# Minibinder variants against an HTH gntR-type domain-containing protein

The target is an HTH gntR-type domain-containing protein: MNYPIDNLKHSYLGSGIYGLLREALITGRFQPNDRLRIRDLAEQLGTSVTPVRDAILQLAKEQALVLQTPRDIRVPMLTSRQYLEIRSIRLALEGLAAETAAALVTPQQLERLEACIRNNLAAIQDNNLAAALTHNHEFHYALTEIAAMPVLSGLLDGLWMRTGPLIARAYSSFNERMAIDHHWDVLAALKNGDGAAAREAICADILDGSQKMLEYVQLEHD

The starting binder is: SIAERLRAGTPDALEELAKMSATDLFFEAMRPLMEFDEEDPDAEEETERAHQNLMRTVERIRRRDQ

Here is the predicted structure of the unmutated complex.
Amino acid sequence: MNYPIDNLKHSYLGSGIYGLLREALITGRFQPNDRLRIRDLAEQLGTSVTPVRDAILQLAKEQALVLQTPRDIRVPMLTSRQYLEIRSIRLALEGLAAETAAALVTPQQLERLEACIRNNLAAIQDNNLAAALTHNHEFHYALTEIAAMPVLSGLLDGLWMRTGPLIARAYSSFNERMAIDHHWDVLAALKNGDGAAAREAICADILDGSQKMLEYVQLEHD
Amino acid sequence: SIAERLRAGTPDALEELAKMSATDLFFEAMRPLMEFDEEDPDAEEETERAHQNLMRTVERIRRRDQ
Repeated sequence: MNYPIDNLKHSYLGSGIYGLLREALITGRFQPNDRLRIRDLAEQLGTSVTPVRDAILQLAKEQALVLQTPRDIRVPMLTSRQYLEIRSIRLALEGLAAETAAALVTPQQLERLEACIRNNLAAIQDNNLAAALTHNHEFHYALTEIAAMPVLSGLLDGLWMRTGPLIARAYSSFNERMAIDHHWDVLAALKNGDGAAAREAICADILDGSQKMLEYVQLEHD
Repeated sequence: SIAERLRAGTPDALEELAKMSATDLFFEAMRPLMEFDEEDPDAEEETERAHQNLMRTVERIRRRDQ
């Protein structure tokens, strides 16, 4: 067997490629309206087209990719209405995660969150957008882990897959307040066990970035 | 198969497909249509025609179920 992957189950192979595409969407390695070509992806990944197609179909069912035609597979371009709905849901769900995390966070988890913020800042200072976006998502995701809310984490996964490309496009326009300062406020609230302040801080983070995202959404549709 | 019925495009074939939900038909049909050989112009034209039949049938189902 000369494939670079374990063939324990056929669905397991598709899960691995699905996971790679999911992470690429979440961390903004694709741009809005990027075209995905099944043969090119299969060649790059060293696999046949079947598991790539299966992963793409699953992502399309989750609205994280758009099947325009059998040959035309795109990263979504959100409308303003779609983005604003997703933003409202993120505020509710990430706010709940942050509030819940404040009662459950351990000193070890606080140290990891602080490291995440510092790594994000270092990545920004190094002009490493991909690493900065990864650390940004890791910070938001960690709140759901600390809150012990895996159902909520799964819901947010879908929203992050759909908005990740837009976040990445807007992120290079963020100043330090928009990218980092709100994360410091979240951390401070968690250190104090202040759930209301943690919710307010993560919501401020989402809202502060939102104007740049709306600008790019409107520009793409104009 | 779903792909064969879409390629045939006859009223009987499409009526049989119209028994499915619009969402199920769309995703079950797109899977085989995504496999055509890009280097065969006849396959590309057949796939485009089948896709047009798919979208007409999906739209008919959605209108019916409205």

All structures and binding effects described here are predicted by computation, not measured in a laboratory.

## The helices and their polar contacts

The first mutant combines p.His51Tyr and p.Glu59Arg in binder helix 4. His51 rests against target Thr69 and Pro70, while Glu59 has no lasting contact with the target. Computed binding goes down sharply, so the starting binder remains the reference, the best design so far. The mutant cannot be placed reliably on the target. Tyrosine may be too bulky here, but the two mutations are not tested separately.

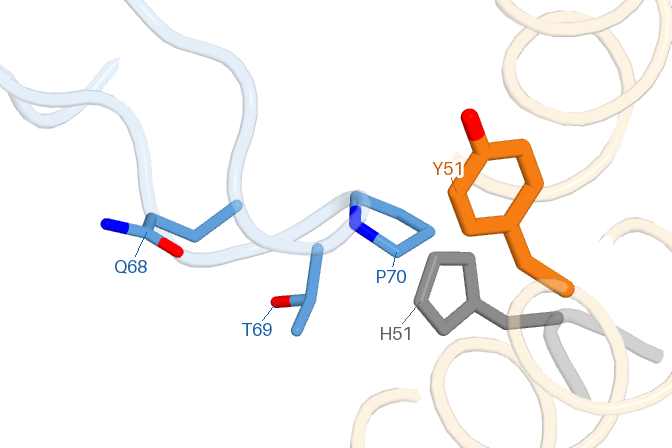
Binder p.His51Tyr is overlaid on the earlier pose near target Gln68, Thr69 and Pro70, with the old side chain gray, the new one orange and target residues blue. Dashes in these pictures mark polar contacts in a single prediction; only those that persist from model to model count as bonds in the text.

In helix 3, p.Arg31Asp replaces an arginine that forms a salt bridge with target Asp54 and touches Leu57 and the like-charged Arg53. This mutant comes out far behind in the prediction, with no dependable binding geometry. Aspartate probably repels Asp54 and is too short and polar to cover Leu57.

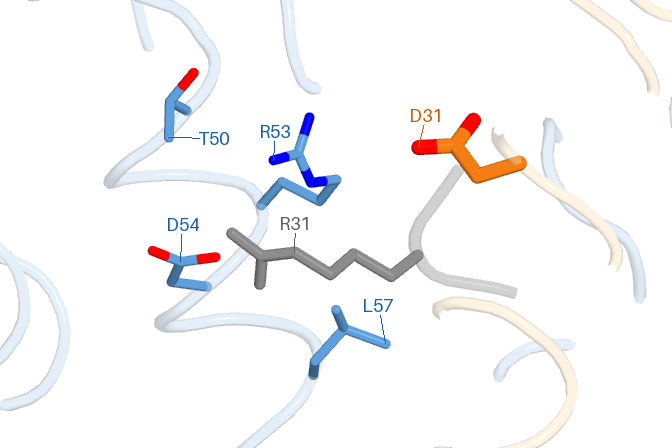
Binder p.Arg31Asp is overlaid on the earlier pose beside target Arg53, Asp54 and Leu57.

The pair p.Arg31Thr and p.Glu38Trp changes that same arginine and a glutamate that forms salt bridges with target Arg39 and Arg71. Computed binding drops steeply, and the modelled complex is uncertain. Removing charge pairs at both positions is a plausible cause, though neither mutation can be blamed alone.

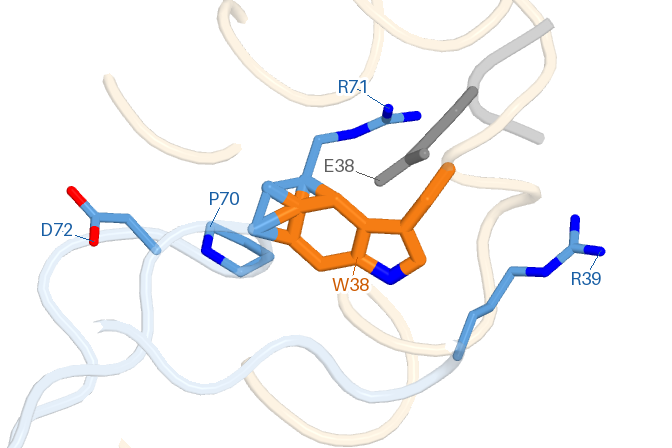
Binder p.Glu38Trp is shown with target Arg39, Pro70 and Arg71.

With p.Glu35Gln, an amide replaces a carboxylate that lies against target Arg53 and pairs with its charge. Computed binding is about unchanged, and the reference stays. Glutamine keeps the packing without the salt bridge, suggesting that this charge pair contributes little.

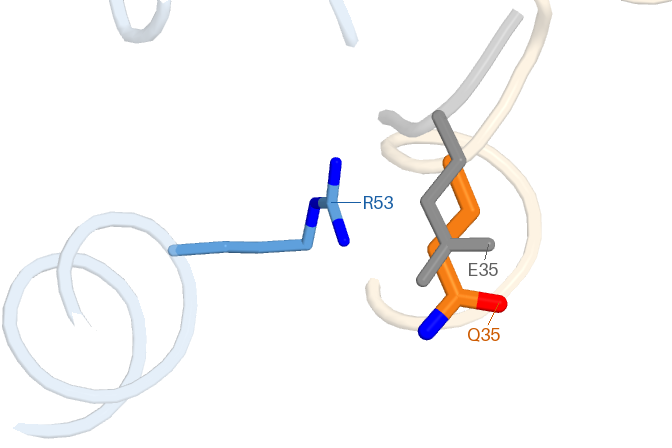
Binder p.Glu35Gln is shown beside target Arg53.

Next, p.Arg31Asn accompanies p.Met34Val. Binder Arg31 pairs with target Asp54, while Met34 lies among target Ile38, Arg53, Leu57, Leu67 and Pro70. The prediction puts this mutant far behind and yields no trustworthy placement. Both shorter side chains may fail to reach their partners, and branched valine also suits a helix less well than methionine.

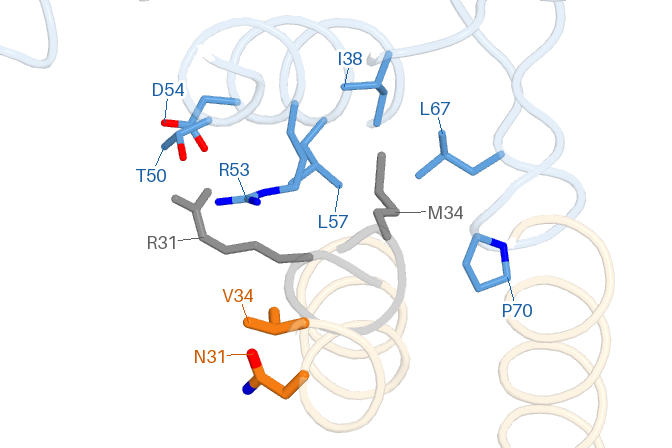
Binder p.Met34Val and p.Arg31Asn are overlaid on the earlier pose near target Ile38, Arg53, Asp54, Leu57, Leu67 and Pro70.

## The loop and the hydrophobic face of helix 3

The mutation p.Asp40Asn neutralizes a binder loop residue that has no persistent target contact. Computed binding goes up, and this mutant becomes the reference. Asn40 makes no persistent contact either, and binder Phe36 and Glu38 lose their contacts with target Arg71. The contacts do not explain the gain.

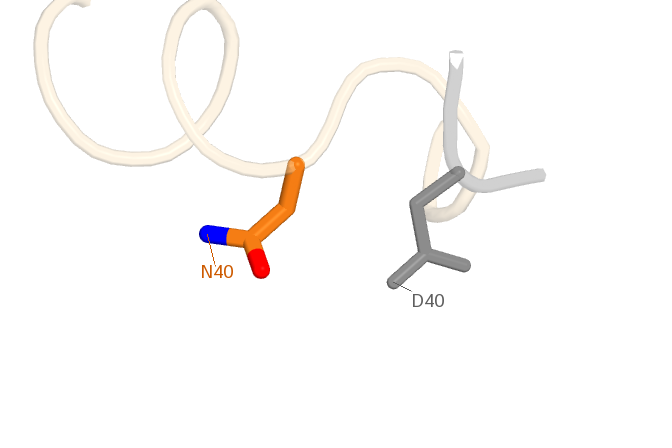
Binder p.Asp40Asn is shown with the old binder overlaid on the new pose and no target residue near enough to draw.

In p.Phe27Asp, a small acid replaces a ring that leans on target Ala60 and Lys61. The mutant falls far behind in the prediction, and its position on the target is unresolved. Although aspartate could in principle pair with lysine, this patch seems to need nonpolar cover for the alanine and the lysine's carbon chain.

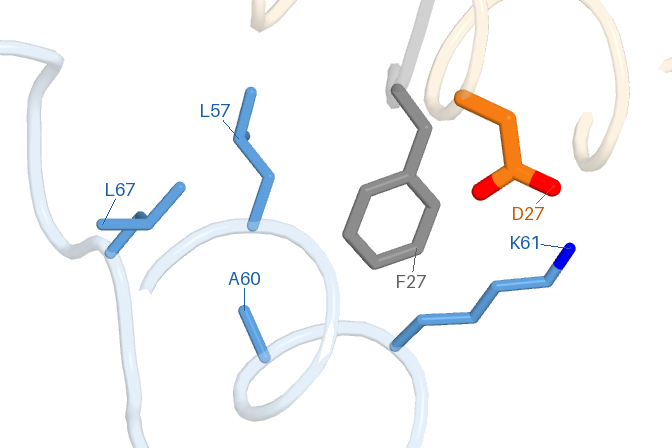
Binder p.Phe27Asp is shown with target Leu57, Ala60, Lys61 and Leu67.

Now p.Glu35Gln returns alongside p.Arg60Ala. In this reference, binder Glu35 simply rests against target Arg53, and binder Arg60 in helix 4 has no regular target partner. Computed binding goes down a long way, leaving no reliable pose. Because p.Glu35Gln alone is neutral in the starting binder, suspicion falls on p.Arg60Ala or the combination, but the contacts offer no explanation.

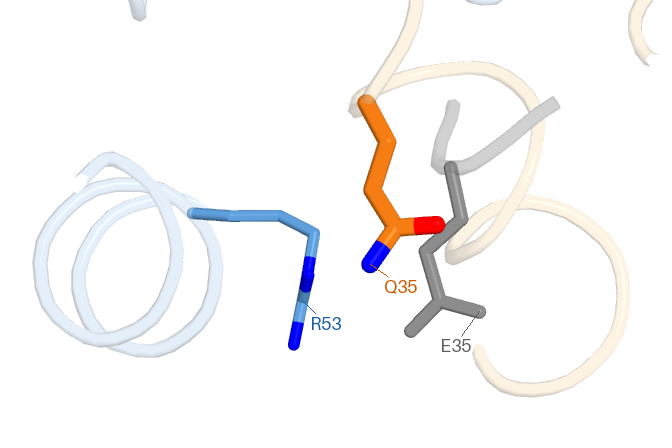
Binder p.Glu35Gln appears with target Arg53.

The mutation p.Phe26Trp enlarges an aromatic side chain that touches target Leu67. It comes out behind in the prediction. Tryptophan touches the same leucine and gains no partner, so its extra bulk may simply fit less comfortably.

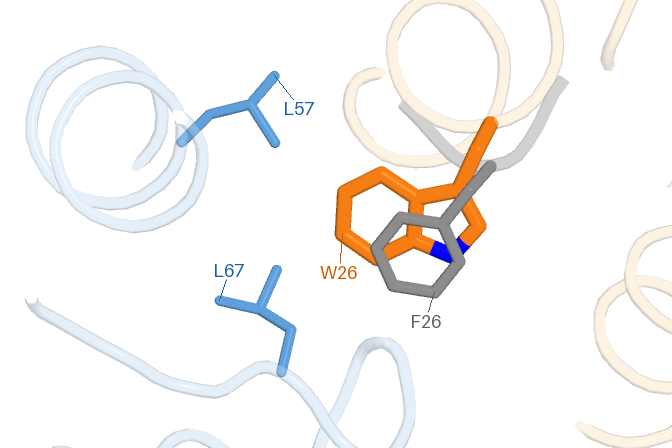
Binder p.Phe26Trp is shown near target Leu57 and Leu67.

Near the end of helix 3, p.Asp37Ala removes a carboxylate from a residue that both touches and forms a salt bridge with target Arg71. Computed binding rises, and the mutation joins Asn40 in the reference. Ala37 still touches Arg71, and both it and binder Asn40 now make backbone hydrogen bonds to that arginine. Small, helix-favoring alanine may let this segment settle in a way that outweighs the lost salt bridge.

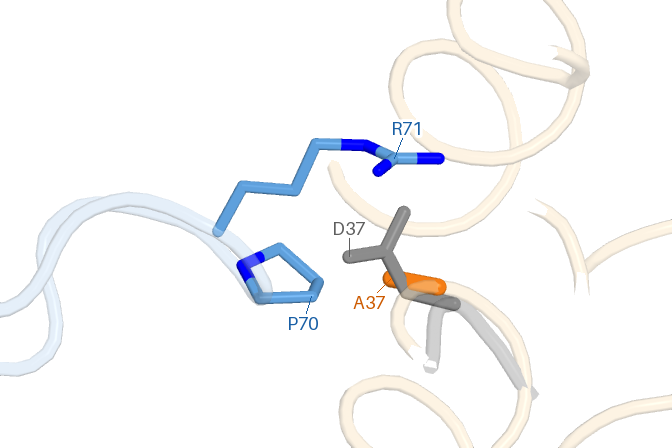
Binder p.Asp37Ala is shown with target Pro70 and Arg71.

Binder Met30 spans target Leu67, Thr69 and Pro70, and p.Met30Gln substitutes a polar side chain of similar length. Computed binding falls heavily. Gln30 retains only Leu67, while binder Phe26 loses its contact with that leucine. This largely nonpolar surface probably offers an amide little compensation for shedding water.

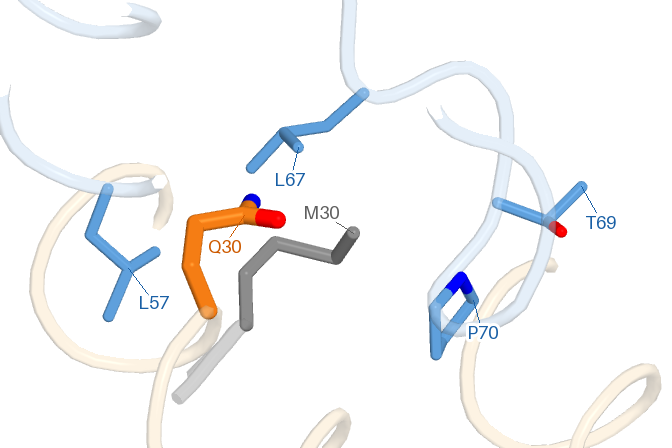
Binder p.Met30Gln is shown among target Leu57, Leu67, Thr69 and Pro70.

Back in the loop, p.Asn40Tyr changes a residue with a backbone hydrogen bond to target Arg71. The prediction comes out about level, so the reference keeps Asn40. Tyr40 preserves the bond, and binder Pro41 gains a backbone hydrogen bond to the same arginine. A contact made through the backbone plausibly tolerates either side chain.

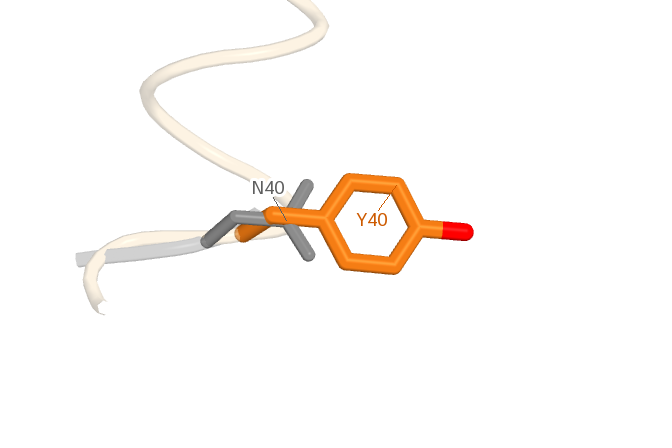
Binder p.Asn40Tyr is shown with no target residue close enough to draw.

## Helix 3 opposite target Arg53, Asp54 and Leu57

Another mutant pairs p.Pro32Gly with p.Glu35Gln. Binder Pro32 has no sustained target contact, while Glu35 here touches target Arg53 and forms a salt bridge with it. The pair comes out ahead in the prediction, and both mutations enter the reference. Gln35 keeps only the packing, binder Phe27 reaches target Leu67, and binder Glu38 reaches target Ile38. Removing a proline may relieve strain within the helix. That fits the earlier neutral result for p.Glu35Gln, although p.Pro32Gly is not tested alone.

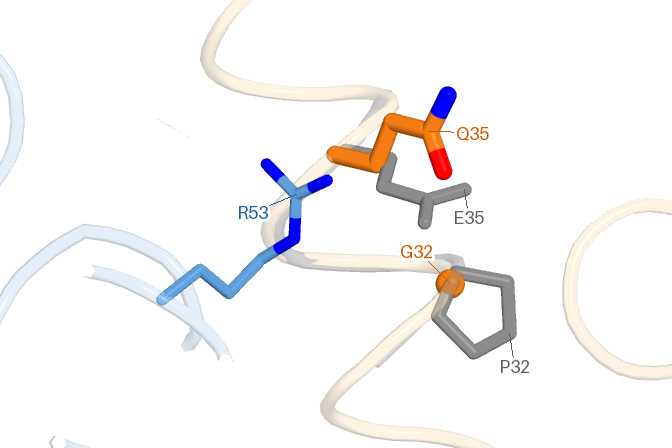
Binder p.Glu35Gln and p.Pro32Gly are shown with target Arg53.

The mutations p.Arg31Val and p.Pro41Asn come together. Binder Arg31 pairs with target Asp54 and lies against Leu57, whereas Pro41 only grazes target Arg71. Computed binding goes down. Val31 keeps Leu57 but loses Asp54, and Asn41 merely brushes target Arg39 and Arg71. Binder Met34 also loses target Leu57, and binder Glu38 loses target Ile38. The missing polar contact at position 31 may contribute to the decline.

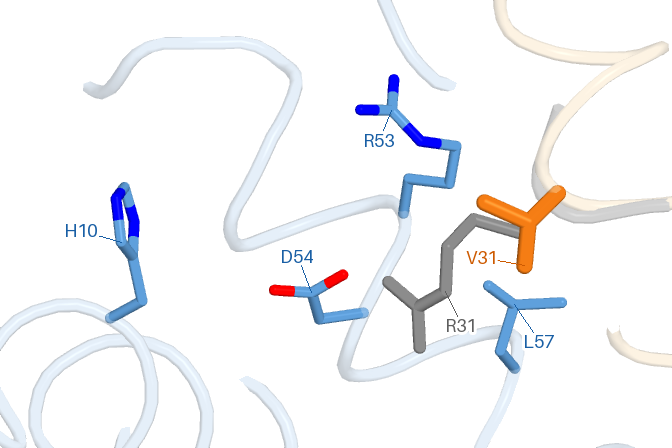
Binder p.Arg31Val is shown near target Arg53, Asp54 and Leu57.

With p.Ala29Gly and p.Arg31Tyr, the mutations fall on an alanine without a stable target contact and on the arginine touching target Asp54 and Leu57. Computed binding goes up, making this the reference. Tyr31 lies against target Arg53, Asp54 and Leu57 and hydrogen-bonds to Arg53 and Asp54, while Gly29 has no lasting partner. Binder Phe27 gains target Leu57, although Met34 loses it, Phe26 loses target Leu67, and Ala37 loses its hydrogen bond to target Arg71. Tyrosine plausibly supplies packing and polar bonding without placing a positive charge beside Arg53, but a contribution from Gly29 cannot be excluded.

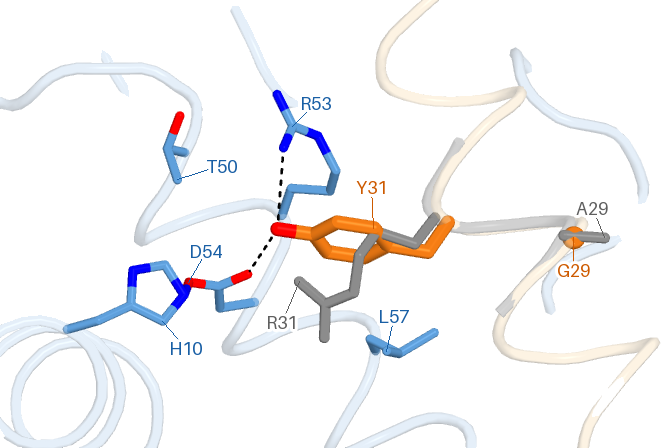
Binder p.Arg31Tyr and p.Ala29Gly are shown with target Thr50, Arg53, Asp54 and Leu57.

The combination of p.Tyr31Phe and p.Ala37Leu removes the hydroxyl from the tyrosine bonded to target Arg53 and Asp54, and enlarges the alanine touching target Arg71. This mutant comes out far behind in the prediction. Phe31 retains only target Leu57, while Leu37 still touches Arg71. Binder Met34 loses target Leu67, and binder Glu38 loses target Ile38 and Arg39, though binder Glu44 gains a salt bridge with Arg71. The lost hydrogen bonds are a likely cause, but leucine's bulk may also shift the interface.

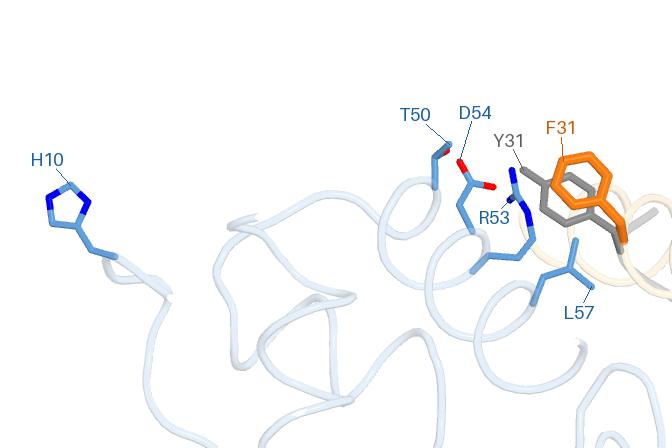
Binder p.Tyr31Phe is shown with target Thr50, Arg53, Asp54 and Leu57.

## The interface as a whole

The best design carries p.Ala29Gly, p.Arg31Tyr, p.Pro32Gly, p.Glu35Gln, p.Asp37Ala and p.Asp40Asn. It comes out far ahead of the starting binder in the prediction, with a confidently modelled interface.

Its sequence is: SIAERLRAGTPDALEELAKMSATDLFFEGMYGLMQFAEENPDAEEETERAHQNLMRTVERIRRRDQ

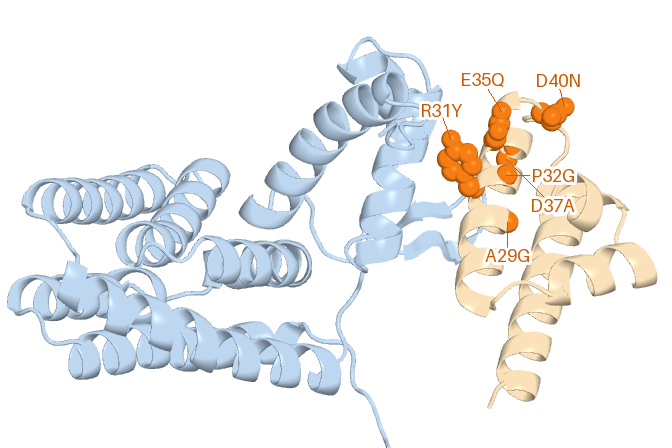
The whole complex shows the target in pale blue and the binder in pale orange, with side chains that differ from the start as orange spheres.

The predictions favor a nonpolar face on binder helix 3. Phe27 covers target Leu57, Ala60 and Lys61, while Met30, Leu33 and Met34 cover the patch around target Leu67 and Pro70. From helix 4, binder Thr47 and His51 also touch Pro70, and His51 hydrogen-bonds to the backbone of target Gln68.

At binder position 31, they favor a side chain that both covers target Leu57 and bonds with Asp54, as tyrosine does. The preferred design also has a small residue at 37, a neutral one at 40 and no proline at 32. Its loop makes backbone hydrogen bonds to target Arg71, and its Glu38 pairs with target Arg53, while position 35 appears to need no charge.

The predictions argue against aspartate at binder positions 27 or 31, a polar amide at 30 and a larger ring at 26. Paired mutations add weaker warnings against shortening Met34, enlarging residues 37, 38 or 51, removing the hydroxyl of Tyr31, and assuming that a residue outside the interface, such as binder Arg60, is free to change.